Side-chain replacements in a minibinder against a DUF4145 domain-containing protein

The target was a DUF4145 domain-containing protein from Pseudomonadota: MYNPVTVTTYPMPDKSNDRPDWIWDLSSIDPQLATILTQTYDAKSTGALILAAVGLRTALDRATEFLKIDPGLSLEKKVDVLKSNGFIGETEAIVLATVANAGNAAAHRGWSPNEPEFRELLTALEQFVARTVVSGKSVYEIAKRIPPRHPRPGKALPE

The starting binder had 64 residues: DDDDDDDDDDEFDEMIKNLRKYAKEVIDSIGGKSPDARAIVENFLKFFEEHLSDPKRRKSWRND

Predicted complex (target, then binder):
């Protein structure tokens, strides 16, 4: 019997346990977004909340690219488009605009959130990504398998 | 021939320069004795600069 003491039963807590399980799924869906979030969590673990806030804004912007929002817009305008397209409601739009503003302040002016503030921004971004990027791909594949209903009589299709 | 594009690049170059300064201050105060923390910060900056090498992404970082 080889290596009876090799990694068998005693998991050591470490910083990676502070991130959502769906990060693994995200790596196969959008590796750039997964990398951005990994860098963000690592920065948070060092206490570099300036960099972590920059990471949240970067993740939000990458998520808008994944969702095919016009890349020529400012991030604040991209959040407005997310609301207009029905990806988010008014309340979530305010919170995501706050994520964008915090990251902008961090990068341009060196502003740093404190830990409770960062946790609130992180939670908002995590919920957005999980719902729109991670679950949206899965739900999109399910939608393709659902058989269509018969066409509705009496309603002309546009076009 | 839209000359305003050069001004946007200068703004983002200044942002990157400032962010490197802020990151160095963080390393000196928090992670200066930890090789792992230093490497994490340096990897973040390298990744972020590579991410912003795409000009479309630089527009998202304008100070709105």
């Amino acid at each position: 019997m080889y290596n009876p003491v090799t990694v068998t039963t005693y998991p050591m807590p470490d910083k990676s346990n502070d991130r959502p399980d769906w990060i693994w799924d995200l790596s196969s869906i959008d590796p750039q977004l997964a990398t951005i979030l990994t860098q963000t969590y690592d920065a948070k673990s060092t206490g570099a909340l300036i960099l972590a806030a920059v990471g949240l804004r970067t993740a939000l912007d990458r998520a808008t690219e994944f969702l095919k929002i016009d890349p020529g817009l400012s991030l604040e305008k991209k959040v407005d488009v997310l609301k207009s397209n029905g990806f988010i409601g008014e309340t979530e739009a305010i919170v995501l605009a706050t994520v964008a503003n915090a990251g902008n302040a961090a990068a341009h002016r060196g502003w740093s959130p404190n830990e409770p503030e960062f946790r609130e921004l992180l939670t908002a971004l995590e919920q957005f990504v999980a719902r729109t990027v991670v679950s949206g791909k899965s739900v999109y594949e399910i939608a393709k398998r659902i058989p269509p209903r018969h066409p509705r009589p009496g309603k002309a299709l546009p076009e | 021939d839209d000359d305003d594009d050069d001004d946007d690049d200068d703004e983002f170059d200044e942002m990157i320069k400032n962010l490197r300064k802020y990151a160095k201050e963080v390393i000196d105060s928090i992670g200066g004795k930890s090789p792992d923390a230093r490497a994490i910060v340096e990897n973040f900056l390298k990744f972020f600069e590579e991410h912003l090498s795409d000009p479309k992404r630089r527009k998202s970082w304008r100070n709105d």

The site was mostly helical. A largely nonpolar patch of the target, including Ala48, Ile50, Leu51, Val54 and Ala107, lay among polar residues such as Gln39, Thr46, Asp61, Glu65 and His108. The binder met it with three helices. All structures and binding effects described here were computed, not measured. Each candidate was made from the best design so far, the incumbent, and compared with it.

With Val41→Ile, Phe44→Thr, Ser60→Ala and Trp61→Glu, the binder was predicted to bind far less avidly. No reliable pose emerged, so only the old contacts offered clues. Binder Phe44 and Trp61 had both covered target Val54, and binder Ser60 had hydrogen-bonded to target Asp61 and Lys78. Losing two aromatic rings and a hydroxyl together may have been too much.

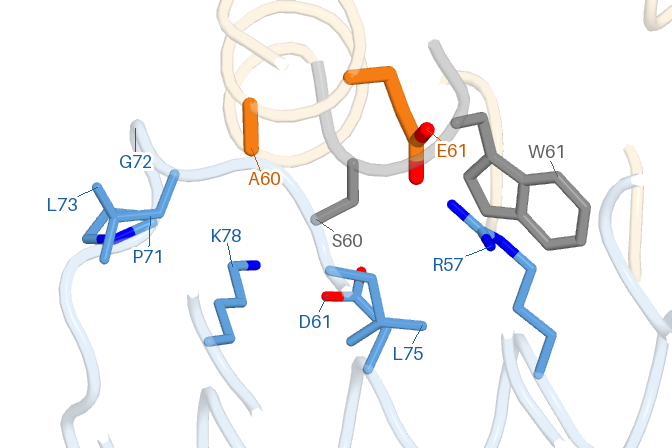
Trp61→Glu and Ser60→Ala laid onto the earlier pose near target Arg57, Asp61 and Lys78, with old side chains gray, new ones orange and target residues blue. Dashes in these pictures mark polar contacts in a single prediction; the text counts only contacts that most of the models share.

The short version for Leu19→Ile, Phe47→Thr, Ser60→Ala and Trp61→Glu was much worse predicted binding. Binder Thr47 hydrogen-bonded to target Gln39 but left Thr35 and Ile36, while binder Ile19 traded target Leu51 for Ala107. The binder's Ala60 and Glu61 only grazed the target near Ser74. The shortened, more polar contacts probably could not replace the surface that the rings had buried.

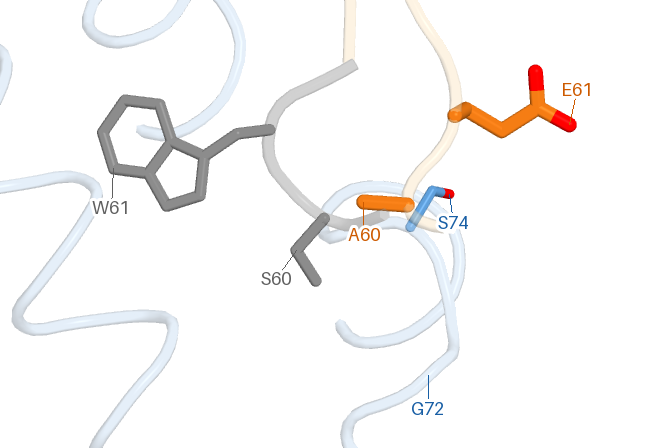
Trp61→Glu and Ser60→Ala near target Gly72 and Ser74, with the old binder laid onto the new pose.

For Glu11→Lys, Tyr22→Glu, Arg57→Phe and Asn63→Asp, predicted affinity was greatly diminished. Binder Glu22 kept only target Ile50, a nonpolar neighbour poorly suited to a carboxylate, and binder Phe57 could not form the old salt bridge to target Glu65. Binder positions 11 and 63 also loosened from target His108. No single loss could be blamed.

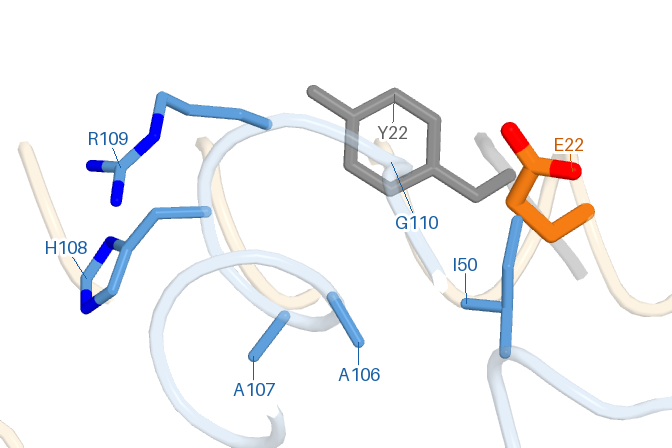
Tyr22→Glu beside target Ile50, Arg109 and Gly110.

For the Tyr22→Ile, His51→Tyr candidate, modelled binding persisted about unchanged. Binder Ile22 kept target Ile50 but gave up Arg109 and Gly110. Binder Tyr51, longer than histidine, extended beyond target Thr58 to Gln32, Ile36 and Arg62. A gain might have offset a loss, or neither mattered much.

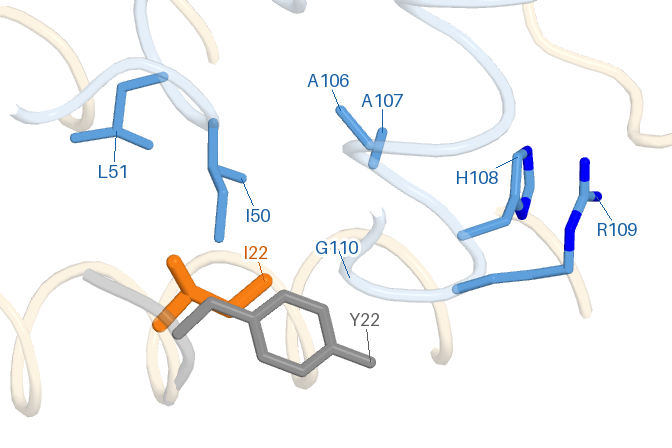
Tyr22→Ile with target Ile50, Leu51, Arg109 and Gly110.

The next candidate carried Asp7→Val and Tyr22→Ile, and was predicted to be neither stronger nor weaker. Binder position 7 made no lasting target contact in either form, and binder Ile22 again rested against target Ile50. This suggested that a nonpolar side chain sufficed there without the tyrosine's reach.

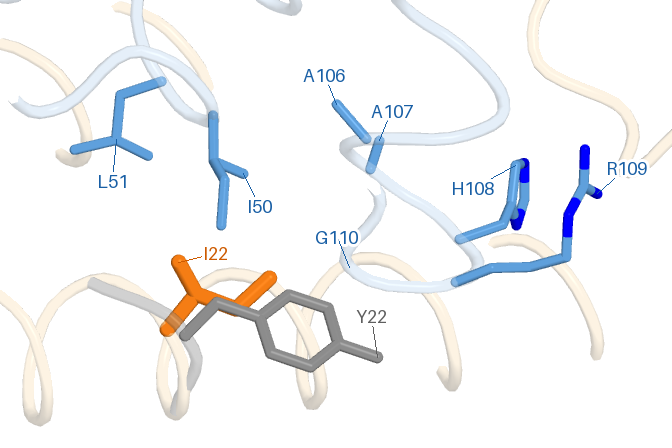
Tyr22→Ile near target Ile50 and the stretch from Ala106 to Gly110.

With Leu19→Ser, Arg57→Glu, Ser60→Gln and Arg62→Lys, the binder was expected to bind far less avidly. Binder Ser19 only brushed target Leu51, where leucine had covered Leu51 and Val54. Binder Glu57 faced target Asp61 and Glu65, turning an attraction into a likely repulsion. Binder Gln60 kept the hydrogen bond to target Lys78 but not to Asp61, and binder Lys62 had no stable partner.

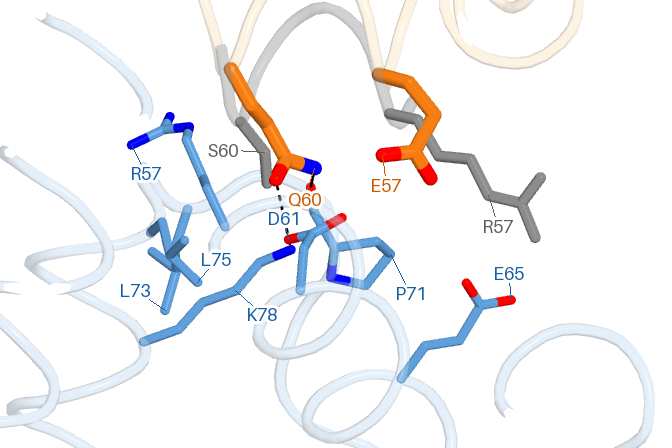
Ser60→Gln and Arg57→Glu near target Asp61, Glu65 and Lys78.

For Phe44→Leu, Leu45→Lys, Lys56→Asn and Ser60→Val, the forecast was much worse binding. Binder Leu44 shifted from target Val54 and Gly55 toward Asp42 and Ala43, and the binder's Lys45 and Asn56 held no steady contact. Binder Val60, lacking a hydroxyl, lost the hydrogen bonds to target Asp61 and Lys78, one plausible cost among several. The starting design remained the incumbent.

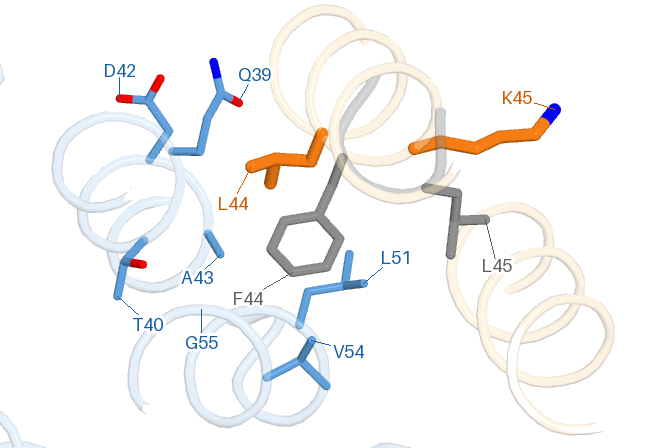
Phe44→Leu and Leu45→Lys near target Gln39, Ala43, Leu51 and Val54.

For Asp7→Val, Ile30→Ala, Asp36→Thr and Leu52→Tyr, predicted affinity improved. Binder Leu52 had made no steady target contact, whereas Tyr52 lay against target Thr58 and hydrogen-bonded to Asp61. A ring tipped with a hydroxyl suited that pairing of neighbours. The other new side chains stayed clear of the target, so Tyr52 was the likeliest contributor, although it was not tested alone. All four replacements were carried forward in a new incumbent.

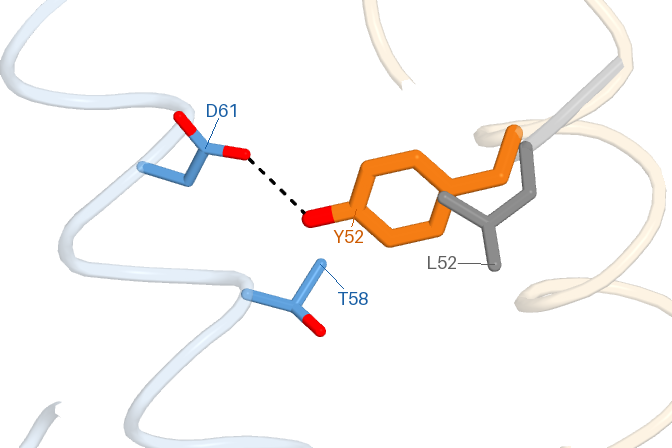
Leu52→Tyr with target Thr58 and Asp61.

For the Ile40→Val, Arg57→Gln candidate, computed binding stayed about the same. Binder Val40 still met target Asp42 and Thr46. Binder Gln57 lost the salt bridge to target Glu65 but also escaped the like charge of target Arg62, which may explain why a neutral residue was tolerated.

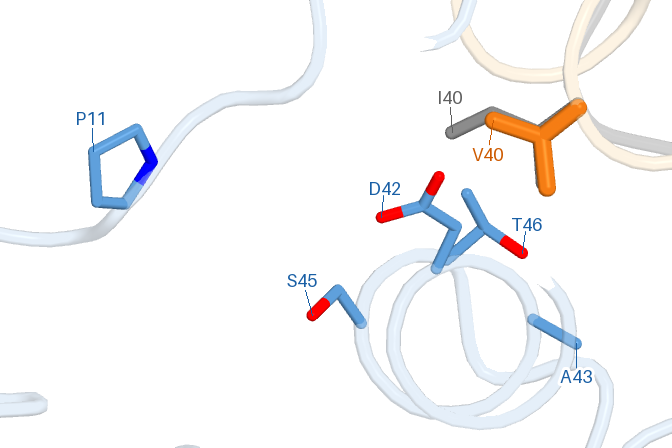
Ile40→Val beside target Asp42 and Thr46.

The candidate with Leu19→Ile, Phe44→Asn, Tyr52→Leu and Asp64→Gln was predicted to be much the weaker binder. The binder's Ile19 and Asn44 both withdrew from target Val54, although Asn44 found hydrogen bonds to target Gln39 and Ala43. Binder Leu52 gave up the bond to target Asp61, and binder Gln64 lost target Ser74 and Lys77. The new polar contacts apparently did not repay these losses.

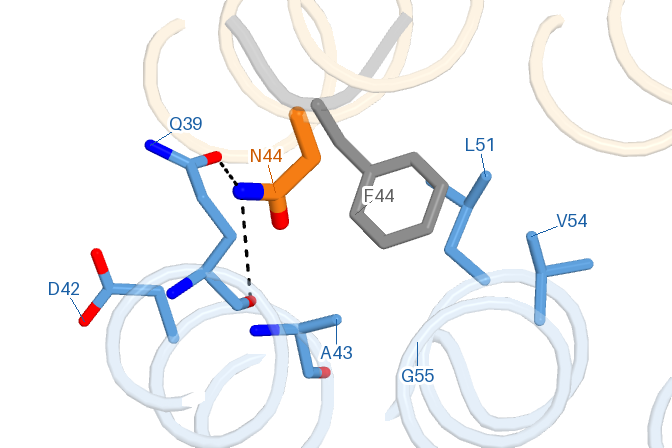
Phe44→Asn among target Gln39, Ala43, Leu51 and Val54.

With Val26→Tyr and His51→Tyr, the binder was predicted to bind more avidly. Binder Val26 had touched only target Ala48, but Tyr26 also lay against Thr46 and hydrogen-bonded to its side chain and backbone. Binder Tyr51 left target Thr58 for Gln32 and Arg62 and hydrogen-bonded to Glu65. Both tyrosines reached polar groups that the shorter residues had missed. His51→Tyr had brought no clear gain alongside Tyr22→Ile, which hinted at a role for Tyr26 without isolating it. This candidate became the incumbent, with both replacements kept.

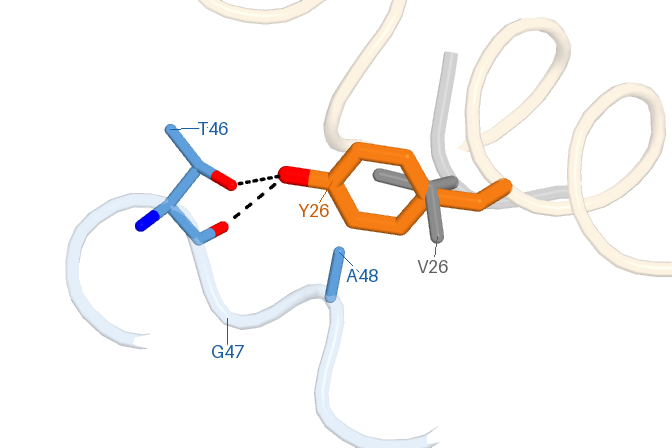
Val26→Tyr beside target Thr46, Gly47 and Ala48.

For Tyr22→Ile and Phe44→Glu, the prediction was little change in binding. Binder Ile22 kept target Ile50 but lost the tyrosine's hydrogen bonds to the backbone of target His108 and Gly110. Binder Glu44 retained target Gln39 and Leu51 but not Val54 or Gly55. The contacts did not explain this tolerance, which cautioned against blaming earlier declines on position 44 alone.

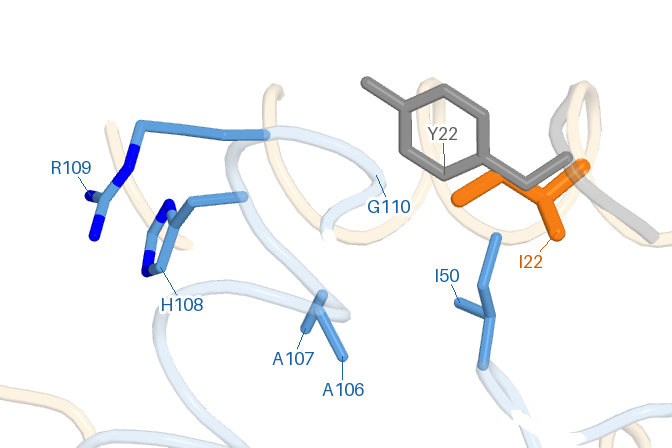
Tyr22→Ile near target Ile50, His108 and Gly110.

For Lys56→Glu, Arg57→Lys, Lys59→Glu and Ser60→Asp, predicted affinity was diminished. Binder Lys57 preserved the salt bridge to target Glu65, and binder Glu59 still touched target Gly72. Binder Asp60 gained a salt bridge to target Lys78 but sat close to target Asp61, while binder Glu56 approached target Asp70. Repulsion between acidic groups probably outweighed the new pairing.

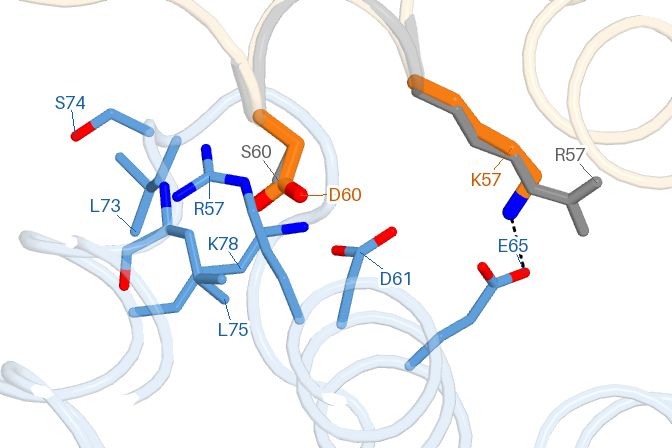
Ser60→Asp and Arg57→Lys near target Asp61, Glu65 and Lys78.

For the candidate with Met15→Ala, Tyr22→His, Tyr26→Phe and Arg62→Leu, modelled binding held roughly steady. Binder His22 kept target Ile50 and hydrogen-bonded to the backbone of Ala107 and Gly110. Binder Ala15 retained target His108, and binder position 62 remained peripheral. Binder Phe26 covered target Thr46, Gly47 and Ala48 without hydrogen bonds, suggesting that the ring mattered more than its hydroxyl.

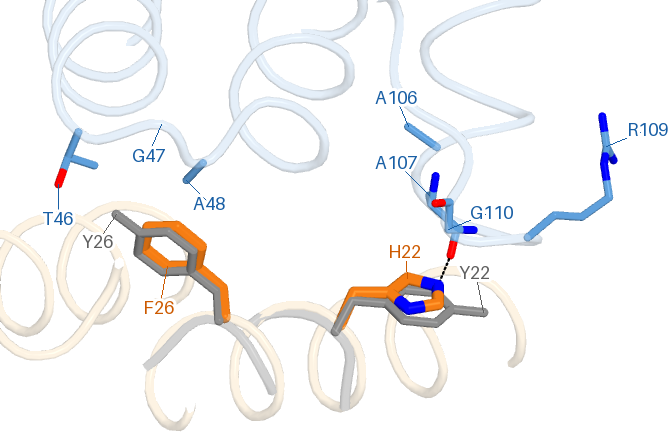
Tyr22→His and Tyr26→Phe with target Thr46, Ala48, Ala107 and Gly110.

The candidate with Ile40→Val, Phe47→Ile, Phe48→Tyr and Tyr52→Met was predicted to be the weaker binder. Binder Met52 lost both target Thr58 and Asp61, and binder Ile47 let go of target Gln32 and Ile36. Binder Tyr48 still met target Val54, while binder Val40 had been tolerated before. The missing ring at position 52 was a plausible cause, though not an isolated one.

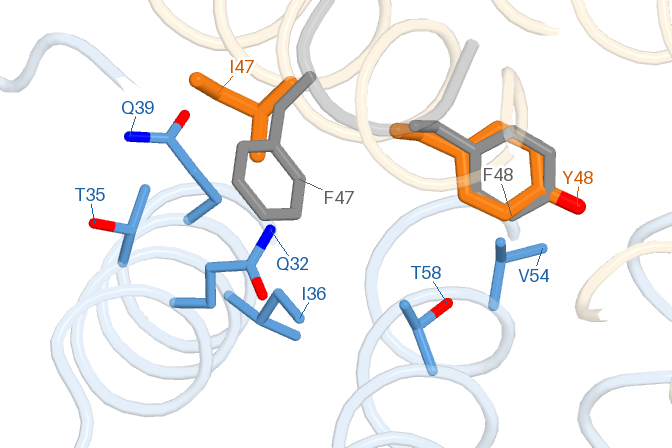
Phe47→Ile and Phe48→Tyr near target Thr35, Ile36, Gln39 and Val54.

With Phe44→Glu and Phe47→Val, the binder was expected to bind much as before. Binder Glu44 again kept target Gln39 and Leu51. Binder Val47 lost target Gln32 but held Thr35, Ile36 and Gln39. Threonine and isoleucine had both lost Ile36, so keeping that nonpolar contact may have counted for more than size.

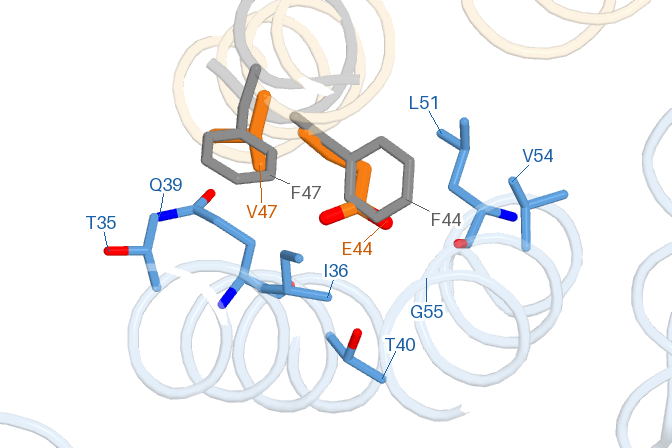
Phe44→Glu and Phe47→Val with target Thr35, Ile36, Gln39 and Leu51.

For Asn43→Arg and Lys56→Ala, the forecast was essentially no change in binding. Binder Arg43 lost a backbone hydrogen bond to target Gln39 and only skimmed Gln39 and Asp42. Binder Ala56 largely withdrew from target Pro71 and Gly72. These contacts at the margin seemed to contribute little.

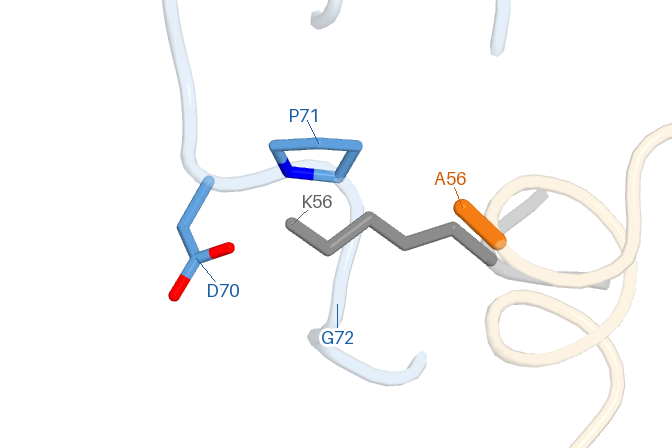
Lys56→Ala near target Asp70, Pro71 and Gly72.

For Val41→Ile and Phe48→Leu, predicted affinity fell. Binder Ile41 added target Ala48 to its contact with Leu51, while binder Leu48 moved from target Val54 to Thr58. Binder Tyr26 also lost its side-chain hydrogen bond and packing with target Thr46. Crowding by the larger Ile41, or poorer cover of Val54, could have been responsible.

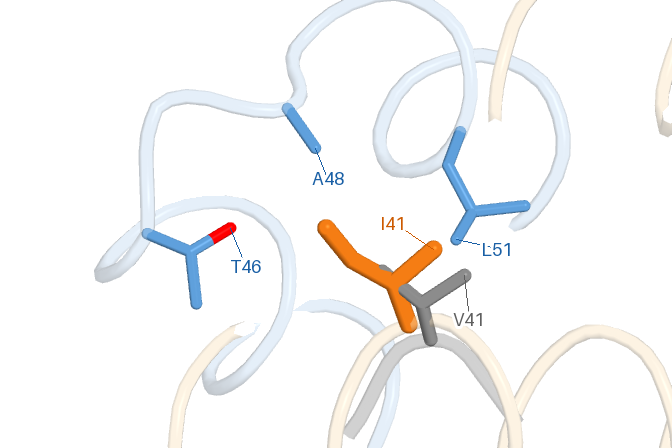
Val41→Ile among target Thr46, Ala48 and Leu51.

For the Phe44→Tyr, Tyr52→Phe candidate, computed binding remained about the same. Binder Tyr44 lost target Val54 but hydrogen-bonded to the backbone of Leu51 and Gly55. Binder Phe52 stayed against target Thr58 without the bond to Asp61. Unless the changes offset each other, the ring was the useful part of Tyr52.

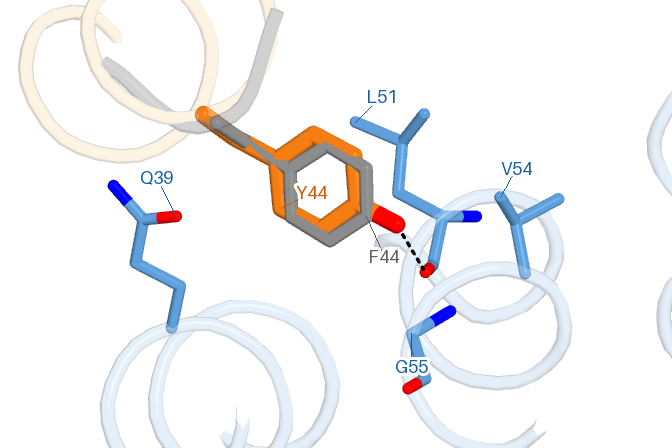
Phe44→Tyr with target Gln39, Leu51, Val54 and Gly55.

The best design was therefore the incumbent carrying Asp7→Val, Val26→Tyr, Ile30→Ala, Asp36→Thr, His51→Tyr and Leu52→Tyr. Its interface was modelled with confidence, and it was predicted to bind better than the start: DDDDDDVDDDEFDEMIKNLRKYAKEYIDSAGGKSPTARAIVENFLKFFEEYYSDPKRRKSWRND

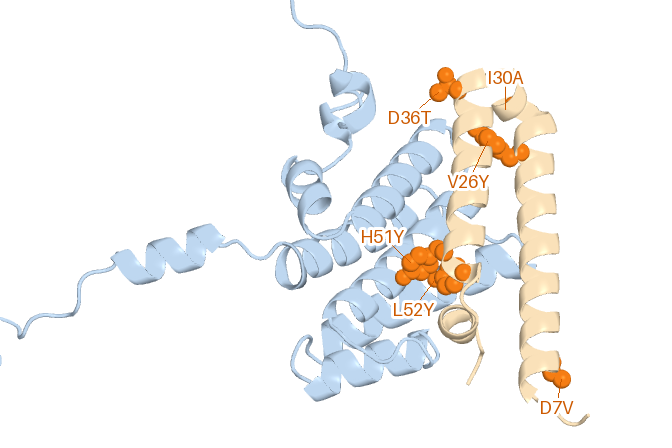
The final complex, with the target pale blue, the binder pale orange and side chains that differ from the start as orange spheres.

The predictions favored nonpolar cover of target Leu51 and Val54, supplied by the binder's Leu19, Val41, Phe48 and Trp61, together with binder Ser60 hydrogen-bonded to target Asp61. Every candidate that altered one of these fared worse, though always with other replacements present. Around this centre they favored aromatic rings at binder position 26, against target Thr46 and Ala48, and position 52, against target Thr58, with tyrosine or phenylalanine serving at either. Binder Tyr51, reaching target Glu65, accompanied one of the gains.

Other binder positions allowed more freedom. Position 22 accepted tyrosine, histidine or isoleucine against target Ile50, and position 47 accepted phenylalanine or valine against target Ile36. Position 44 tolerated phenylalanine, tyrosine or glutamate, while threonine, leucine and asparagine appeared only in much poorer candidates. The predictions argued against acidic residues at binder positions 56, 57 and 60, near the target's Asp61, Glu65 and Asp70, and against trading the nonpolar bulk of binder Leu19, Tyr52 or Trp61 for smaller side chains.